# Editing a nanobody against a Viridibacillus DUF1659 domain-containing protein

Target, a DUF1659 domain-containing protein from Viridibacillus: MATFNFSNATLRLSFVVGTNDKGEPVEKKKTYNNIKKGVQVESLVTVSNVIAGLTGNTMSKVEFNELQEVLSN

Starting nanobody binder, numbered sequentially along the chain: EVQLVESGGGLVQPGRSLTLSCAASGFTISGYAMGWYRQAPGKQRELVAAILDLVEIYADSVKGRFTISRDNAKNSIYLQMNSLRPEDTALYYCAIFRRIGPGLGAKNYRVYWGQGTQVTVSS

Nothing here is measured: all structures and binding effects are computed predictions.

## Tyr109 to Phe

What's the binding verdict on Tyr109 to Phe in the binder's CDR3? Indifferent: no real change is predicted.

Tyr109 hydrogen-bonds to target Thr46 and rests against Thr46 and Asn49. Phe keeps that packing without the hydroxyl, so the bond seems dispensable. The starting design remains the reference, the best design so far, on which each mutant is built.

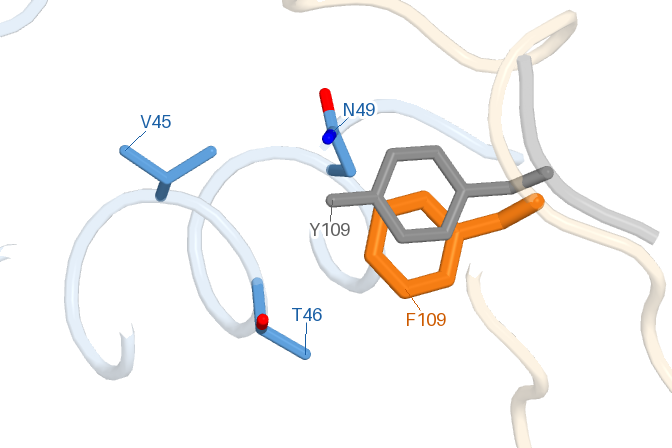
Tyr109 to Phe, with the old side chain gray, the new one orange, and target Val45, Thr46 and Asn49 blue. In every panel, a dashed line is a polar contact in that particular model; the text counts only contacts that most of the models share.

## Leu54 to Glu

Does Leu54 to Glu in CDR2 undermine what the reference already does well? No, the mutant is predicted to keep pace.

Binder Leu54 makes a backbone hydrogen bond with target Lys36 and lies against loop residues Lys36, Gly38 and Val39. Glu only grazes Lys36. The contacts do not explain why this costs so little, and the reference stands.

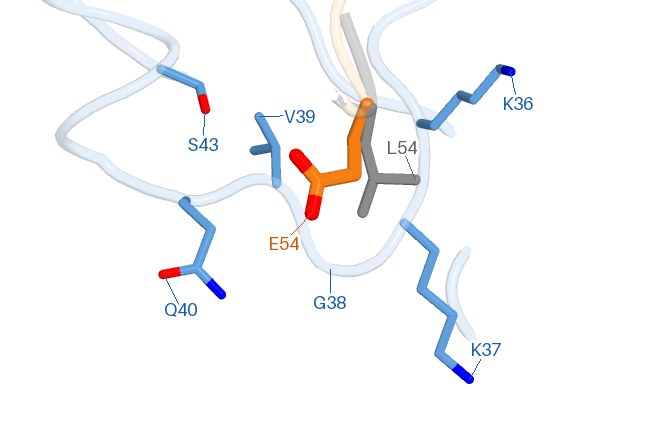
Binder Leu54 to Glu beside target Lys36, Gly38 and Val39.

## Leu104 to Tyr

Does Leu104 to Tyr in CDR3 disrupt association with the target? No, the prediction is that it promotes association.

Leu reaches only target Met59, whereas Tyr also covers Val45 and Val62. The ring probably buries more of this hydrophobic patch, outweighing a lost salt bridge between binder Glu56 and target Lys36. This mutant becomes the reference.

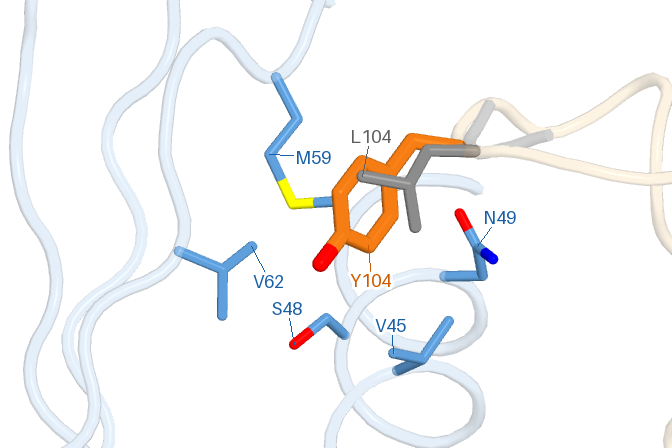
Leu104 to Tyr with target Val45, Met59 and Val62.

## Ala33 to Met, Tyr58 to Ile and Ala106 to Leu

At your best estimate, does combining Ala33 to Met, Tyr58 to Ile and Ala106 to Leu strengthen, weaken or preserve binding? It weakens binding, by this prediction.

In the reference, Ala33 in CDR1 brushes target Thr46 and Val50, Tyr58 in CDR2 brushes target Asn34, and Ala106 in CDR3 has no consistent partner. The mutant cannot be placed reliably on the target, and no single edit can be blamed. The set is dropped.

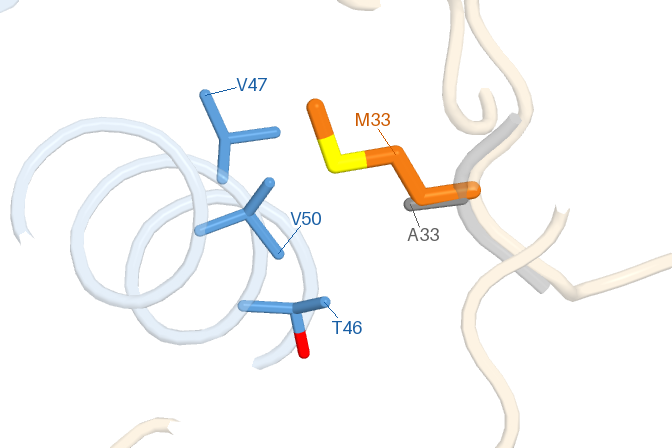
Ala33 to Met with target Thr46, Val47 and Val50.

## Ala33 to Met

Would Ala33 to Met alone disrupt binding? No, predicted binding looks undisturbed.

The longer side chain reaches Val47 and Val50 on the target helix. Binder Asp53 gains a hydrogen bond to target Ser43, and the Glu56 salt bridge returns. However, binder Tyr104 leaves target Val62, and binder Gly105 loses its backbone hydrogen bond to target Asn49. Gains and losses may cancel, and the edit is not kept.

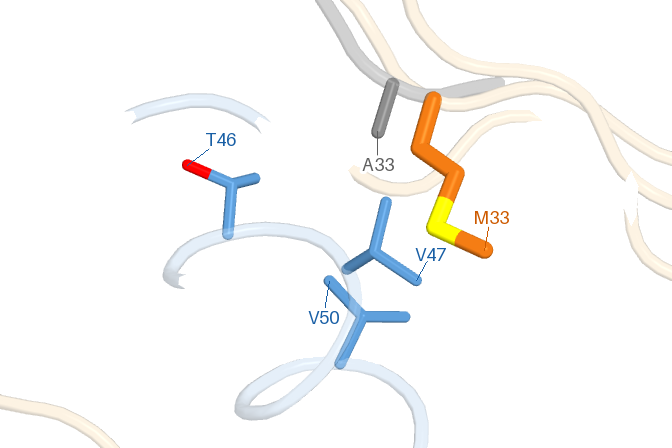
Ala33 to Met facing target Thr46, Val47 and Val50.

## Ile57 to Leu

What's the binding verdict on Ile57 to Leu in CDR2? Unfavorable: weaker binding is predicted.

Both isomers sit against target Tyr32, Val47 and Ile51, so the contacts do not explain the difference. Leucine's branching may fit less well in these particular surroundings. The reference keeps Ile57.

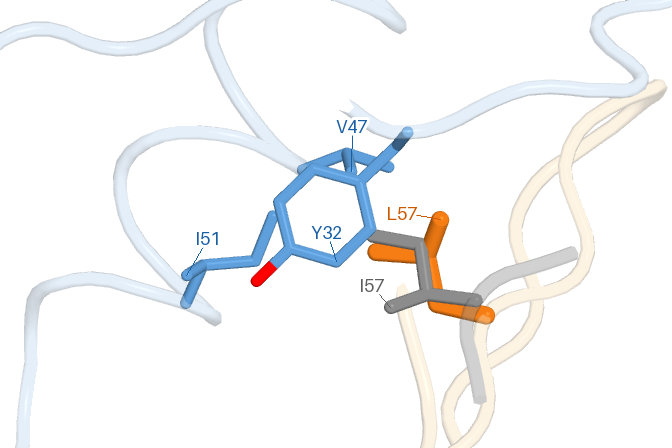
Ile57 to Leu among target Tyr32, Val47 and Ile51.

## Val55 to Ala

Does Val55 to Ala in CDR2 undermine the reference's strengths? No, it is predicted to build on them.

Val presses against target Ile35 and Val47, while Ala only skims these and nearby residues. Meanwhile, binder Asp53 gains hydrogen bonds to target Ser43 and the Gln40 backbone. Removing bulk may let the loop settle where those bonds can form. Ala55 joins Tyr104 in the reference.

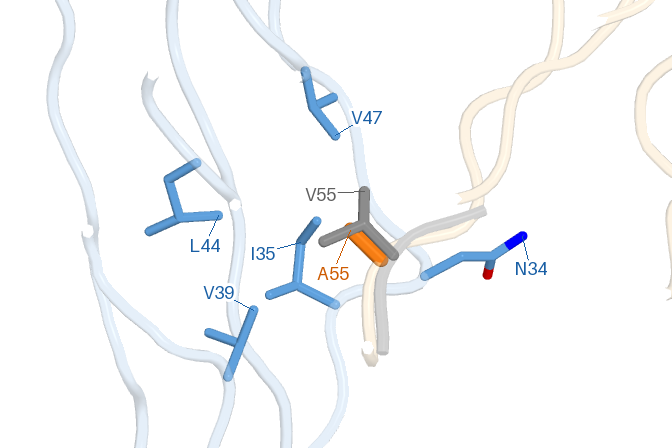
Val55 to Ala near target Asn34, Ile35, Val39 and Val47.

## Leu52 to His, Asp53 to Ser and Phe97 to Tyr

Do Leu52 to His and Asp53 to Ser in CDR2, with Phe97 to Tyr in CDR3, disrupt association? Yes, modelled association is weaker.

His52 hydrogen-bonds to target Ser43 but gives up leucine's contact with Val47. Ser53 loses the aspartate's bonds to target Gln40 and Ser43, while Tyr97 meets target Val50 as Phe did. Framework contacts also rearrange. The loss of both polar and hydrophobic contacts may contribute, but the edits cannot be separated, and none is kept.

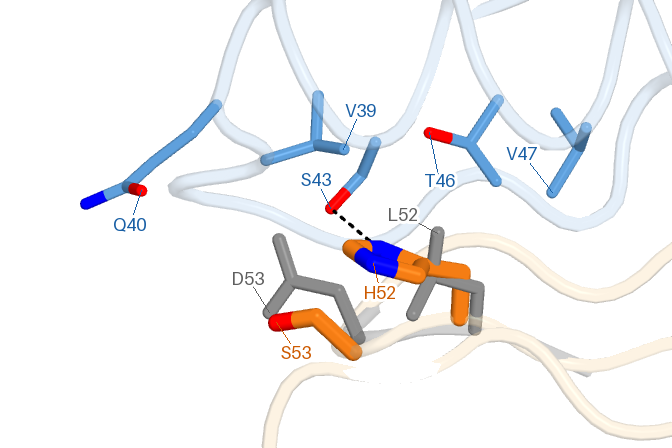
Leu52 to His and Asp53 to Ser with target Gln40, Ser43, Thr46 and Val47.

## Ala33 to Met alongside Ala55

With Ala55 now present, would you estimate that Ala33 to Met strengthens, weakens or preserves binding? It weakens binding, by the computed estimate.

Met again reaches target Val47 and Val50, but the binder's framework loses contacts: Tyr37 with the backbone of target Val50, Arg45 with target Leu54, and Leu47 with target Ile51. The added bulk may nudge the helix away from the framework in this setting. The reference is unchanged.

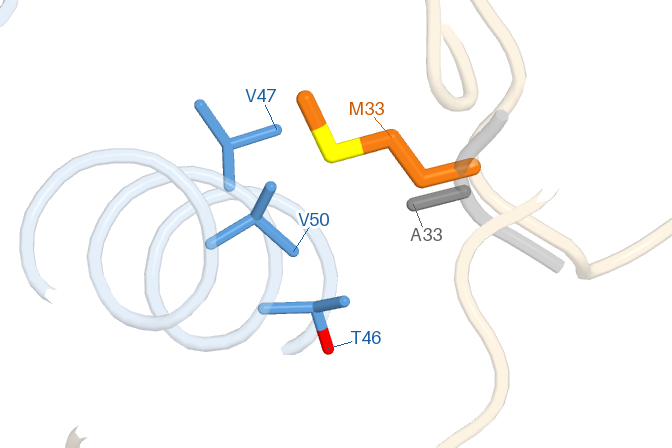
Ala33 to Met beside target Thr46, Val47 and Val50.

## Leu54 to Trp, Glu56 to Asn and Tyr109 to Gln

Would the binder edits Leu54 to Trp, Glu56 to Asn and Tyr109 to Gln disrupt binding? Yes, predicted binding is severely disrupted.

In the reference, binder Leu54 and Glu56 pair their backbones with target Lys36 and Asn34, respectively, and Tyr109 leans on target Asn49. No dependable complex emerges for the mutant, so its contacts cannot tell us which edit matters. All are discarded.

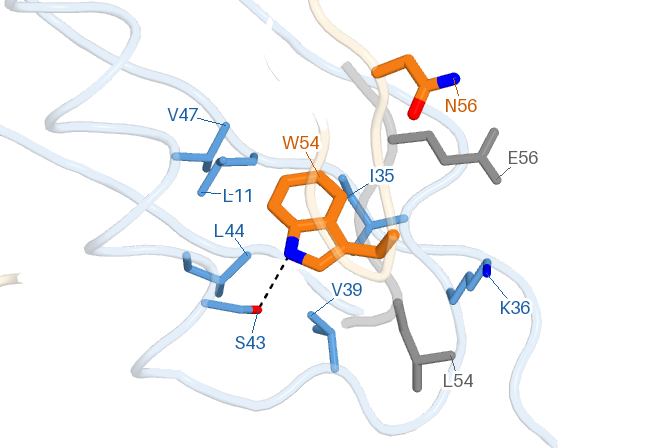
Binder Leu54 to Trp and Glu56 to Asn with target Ile35, Lys36 and Val39.

## Tyr58 to Ile

What's the binding verdict on Tyr58 to Ile alone? Unfavorable: binding is expected to weaken.

Binder Tyr58 now lies against target Asn34, whereas Ile makes only glancing contact with target Tyr32 and Asn34. In this pose, the shorter side chain seems unable to replace the ring's broad surface. The reference stays as it is.

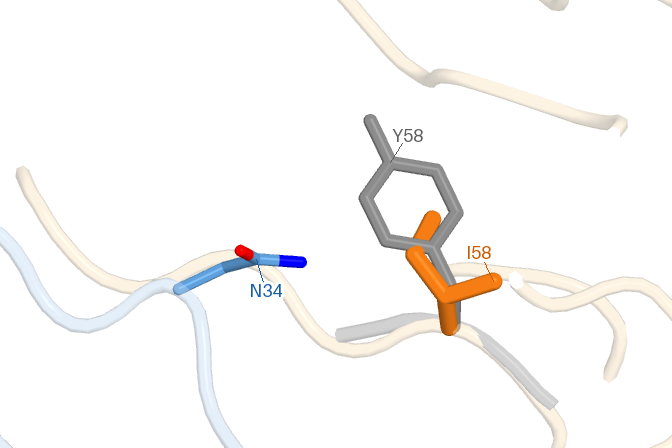
Tyr58 to Ile next to target Asn34.

## Tyr104 to Trp

Does Tyr104 to Trp undermine what the reference does well? Yes, it greatly undermines predicted binding.

Binder Tyr104 spans target Val45, Met59 and Val62, but the Trp mutant has no trustworthy bound arrangement. Since Leu is accommodated and Tyr does better, the larger indole may exceed the available room. Tyr104 stays.

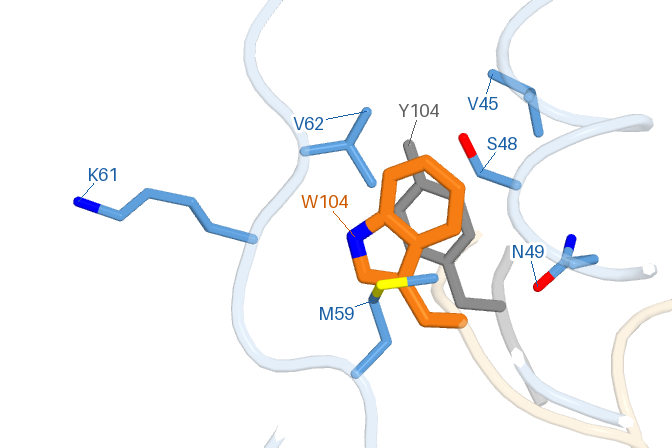
Tyr104 to Trp with target Val45, Met59 and Val62.

## Ala106 to Leu

Does Ala106 to Leu alone disrupt the binder's association with the target? Yes, association is predicted to suffer badly.

Ala has no lasting target contact, while Leu reaches Gly53 on the target helix. That added contact does not explain the loss, though extra bulk might hinder the seating of CDR3. The edit may also have hurt the earlier combination containing it, and it is left out.

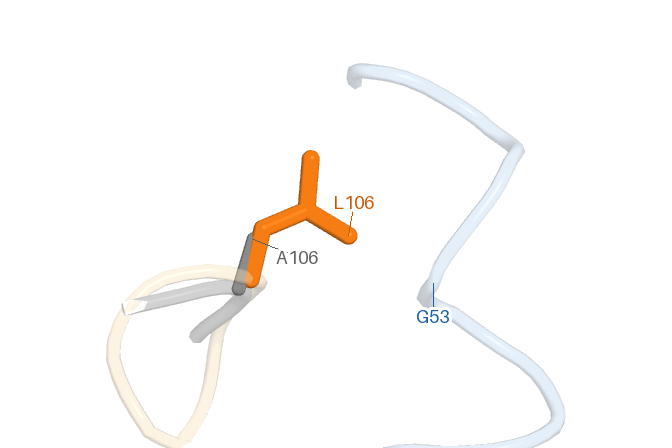
Ala106 to Leu beside target Gly53.

## Gly105 to Asp

What is your best estimate: does Gly105 to Asp in CDR3 strengthen, weaken or preserve binding? It weakens binding sharply, by this prediction.

The Gly105 backbone hydrogen-bonds to target Asn49. With Asp, the binder's position becomes uncertain. Glycine allows close approaches and unusual backbone angles, either of which a side chain could prevent. Gly105 is retained.

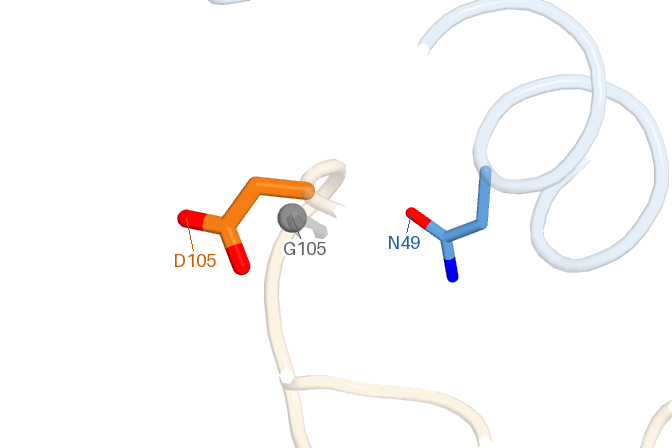
Gly105 to Asp beside target Asn49.

## Gly105 to Asn

Would Gly105 to Asn disrupt binding? Yes, a large loss of binding is predicted.

Again, no reliable complex replaces the one in which binder Gly105 bonds to target Asn49. Asn resembles Asp in size but is neutral, so crowding or backbone geometry is a likelier cause than charge. The reference keeps glycine.

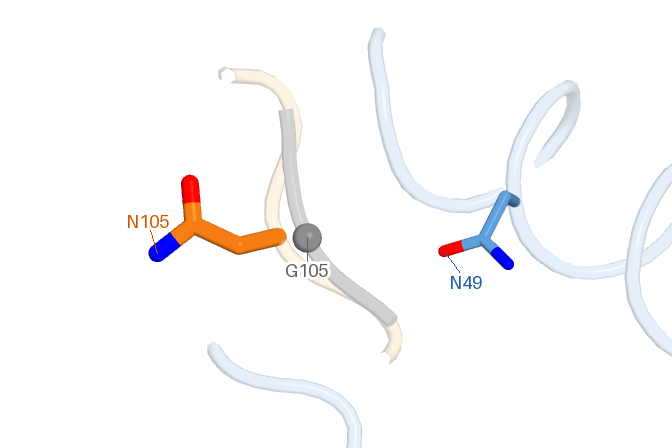
Gly105 to Asn beside target Asn49.

## Tyr109 to Asn

What's the binding verdict on Tyr109 to Asn? Strongly unfavorable: much weaker binding is predicted.

Binder Tyr109 rests on target Asn49, while the Asn mutant finds no convincing placement. Phe is tolerated earlier and Gln belongs to a poor combination, which suggests that the ring matters more than hydrogen bonding. Tyr109 remains.

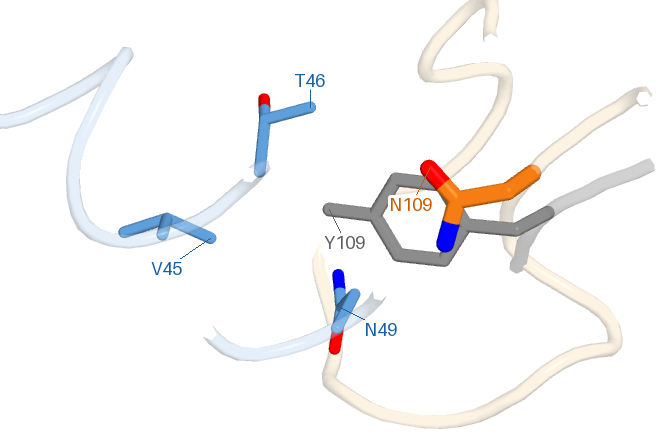
Tyr109 to Asn with target Val45, Thr46 and Asn49.

## Ala33 to Met, Ile57 to Leu and Tyr58 to Ile

Do Ala33 to Met, Ile57 to Leu and Tyr58 to Ile together undermine the reference's strengths? No, they build on them, with a large predicted gain.

The binder shifts on the target. Met33 meets target Val47 and Val50, and Leu57 keeps target Tyr32 and Val47 while trading Ile51 for Ile35. Ile58 preserves the contact with target Asn34 and adds hydrogen bonds from its backbone to target Asn33. Binder Glu56 now pairs its backbone with target Ile35, and binder Leu47 reaches target Tyr32. In exchange, binder Tyr37 and Asp53 lose their bonds to the target backbone, and Arg45 leaves target Leu54.

Alone, Met33 and Ile58 each do worse on this same reference, as does Leu57 on the previous one. Together they seem to suit a different pose, with fuller backbone pairing along CDR2. The credit belongs to the combination, which is carried forward.

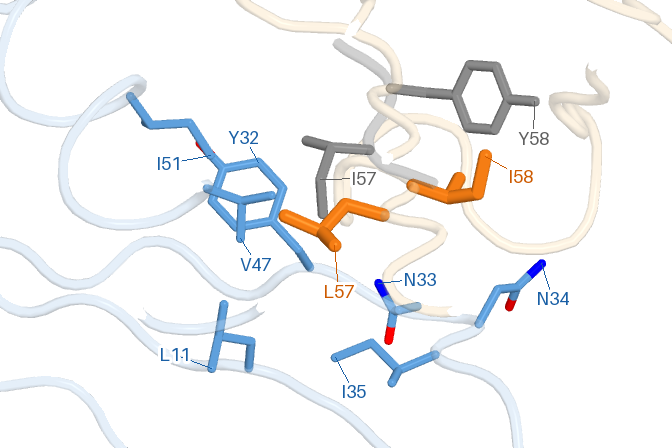
Ile57 to Leu and Tyr58 to Ile with target Tyr32, Asn33, Asn34, Ile35, Val47 and Ile51.

## The design with Met33, Ala55, Leu57, Ile58 and Tyr104

The best design overall, predicted to bind far better than the start: EVQLVESGGGLVQPGRSLTLSCAASGFTISGYMMGWYRQAPGKQRELVAAILDLAELIADSVKGRFTISRDNAKNSIYLQMNSLRPEDTALYYCAIFRRIGPGYGAKNYRVYWGQGTQVTVSS

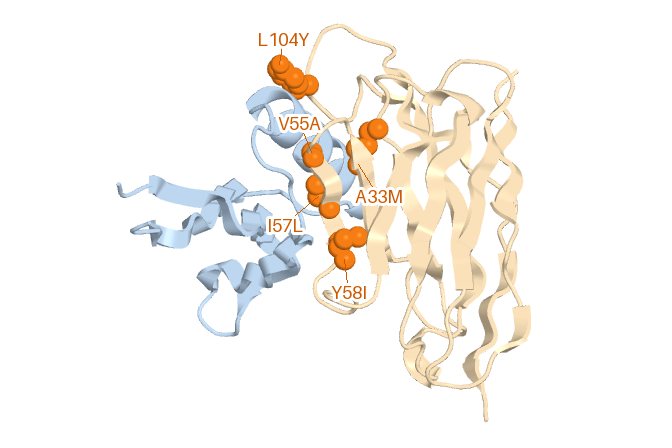
The final complex, with the target pale blue, the binder pale orange and side chains that differ from the start as orange spheres.

## What this target wants from a binder

The predictions favor hydrophobic cover along the target helix from Glu42 to Leu54. Binder Met33, Leu52, Leu57 and Phe97 supply much of it, helped by framework Tyr37, Leu47 and Trp113.

They also favor backbone pairing along target Thr31 to Lys36, through binder Leu54, Glu56, Ile58 and Asp60, with acidic Glu56 forming a salt bridge to target Lys36. Small Ala is preferred to Val at binder position 55, while position 54 tolerates Glu in the starting design. Met33, Leu57 and Ile58 are favored as a set, although none helps alone.

In CDR3, the predictions favor Tyr at 104, Gly at 105, a small residue at 106 and an aromatic ring at 109. They advise against Trp at 104, Asp or Asn at 105, Leu at 106 and a small polar replacement for Tyr109.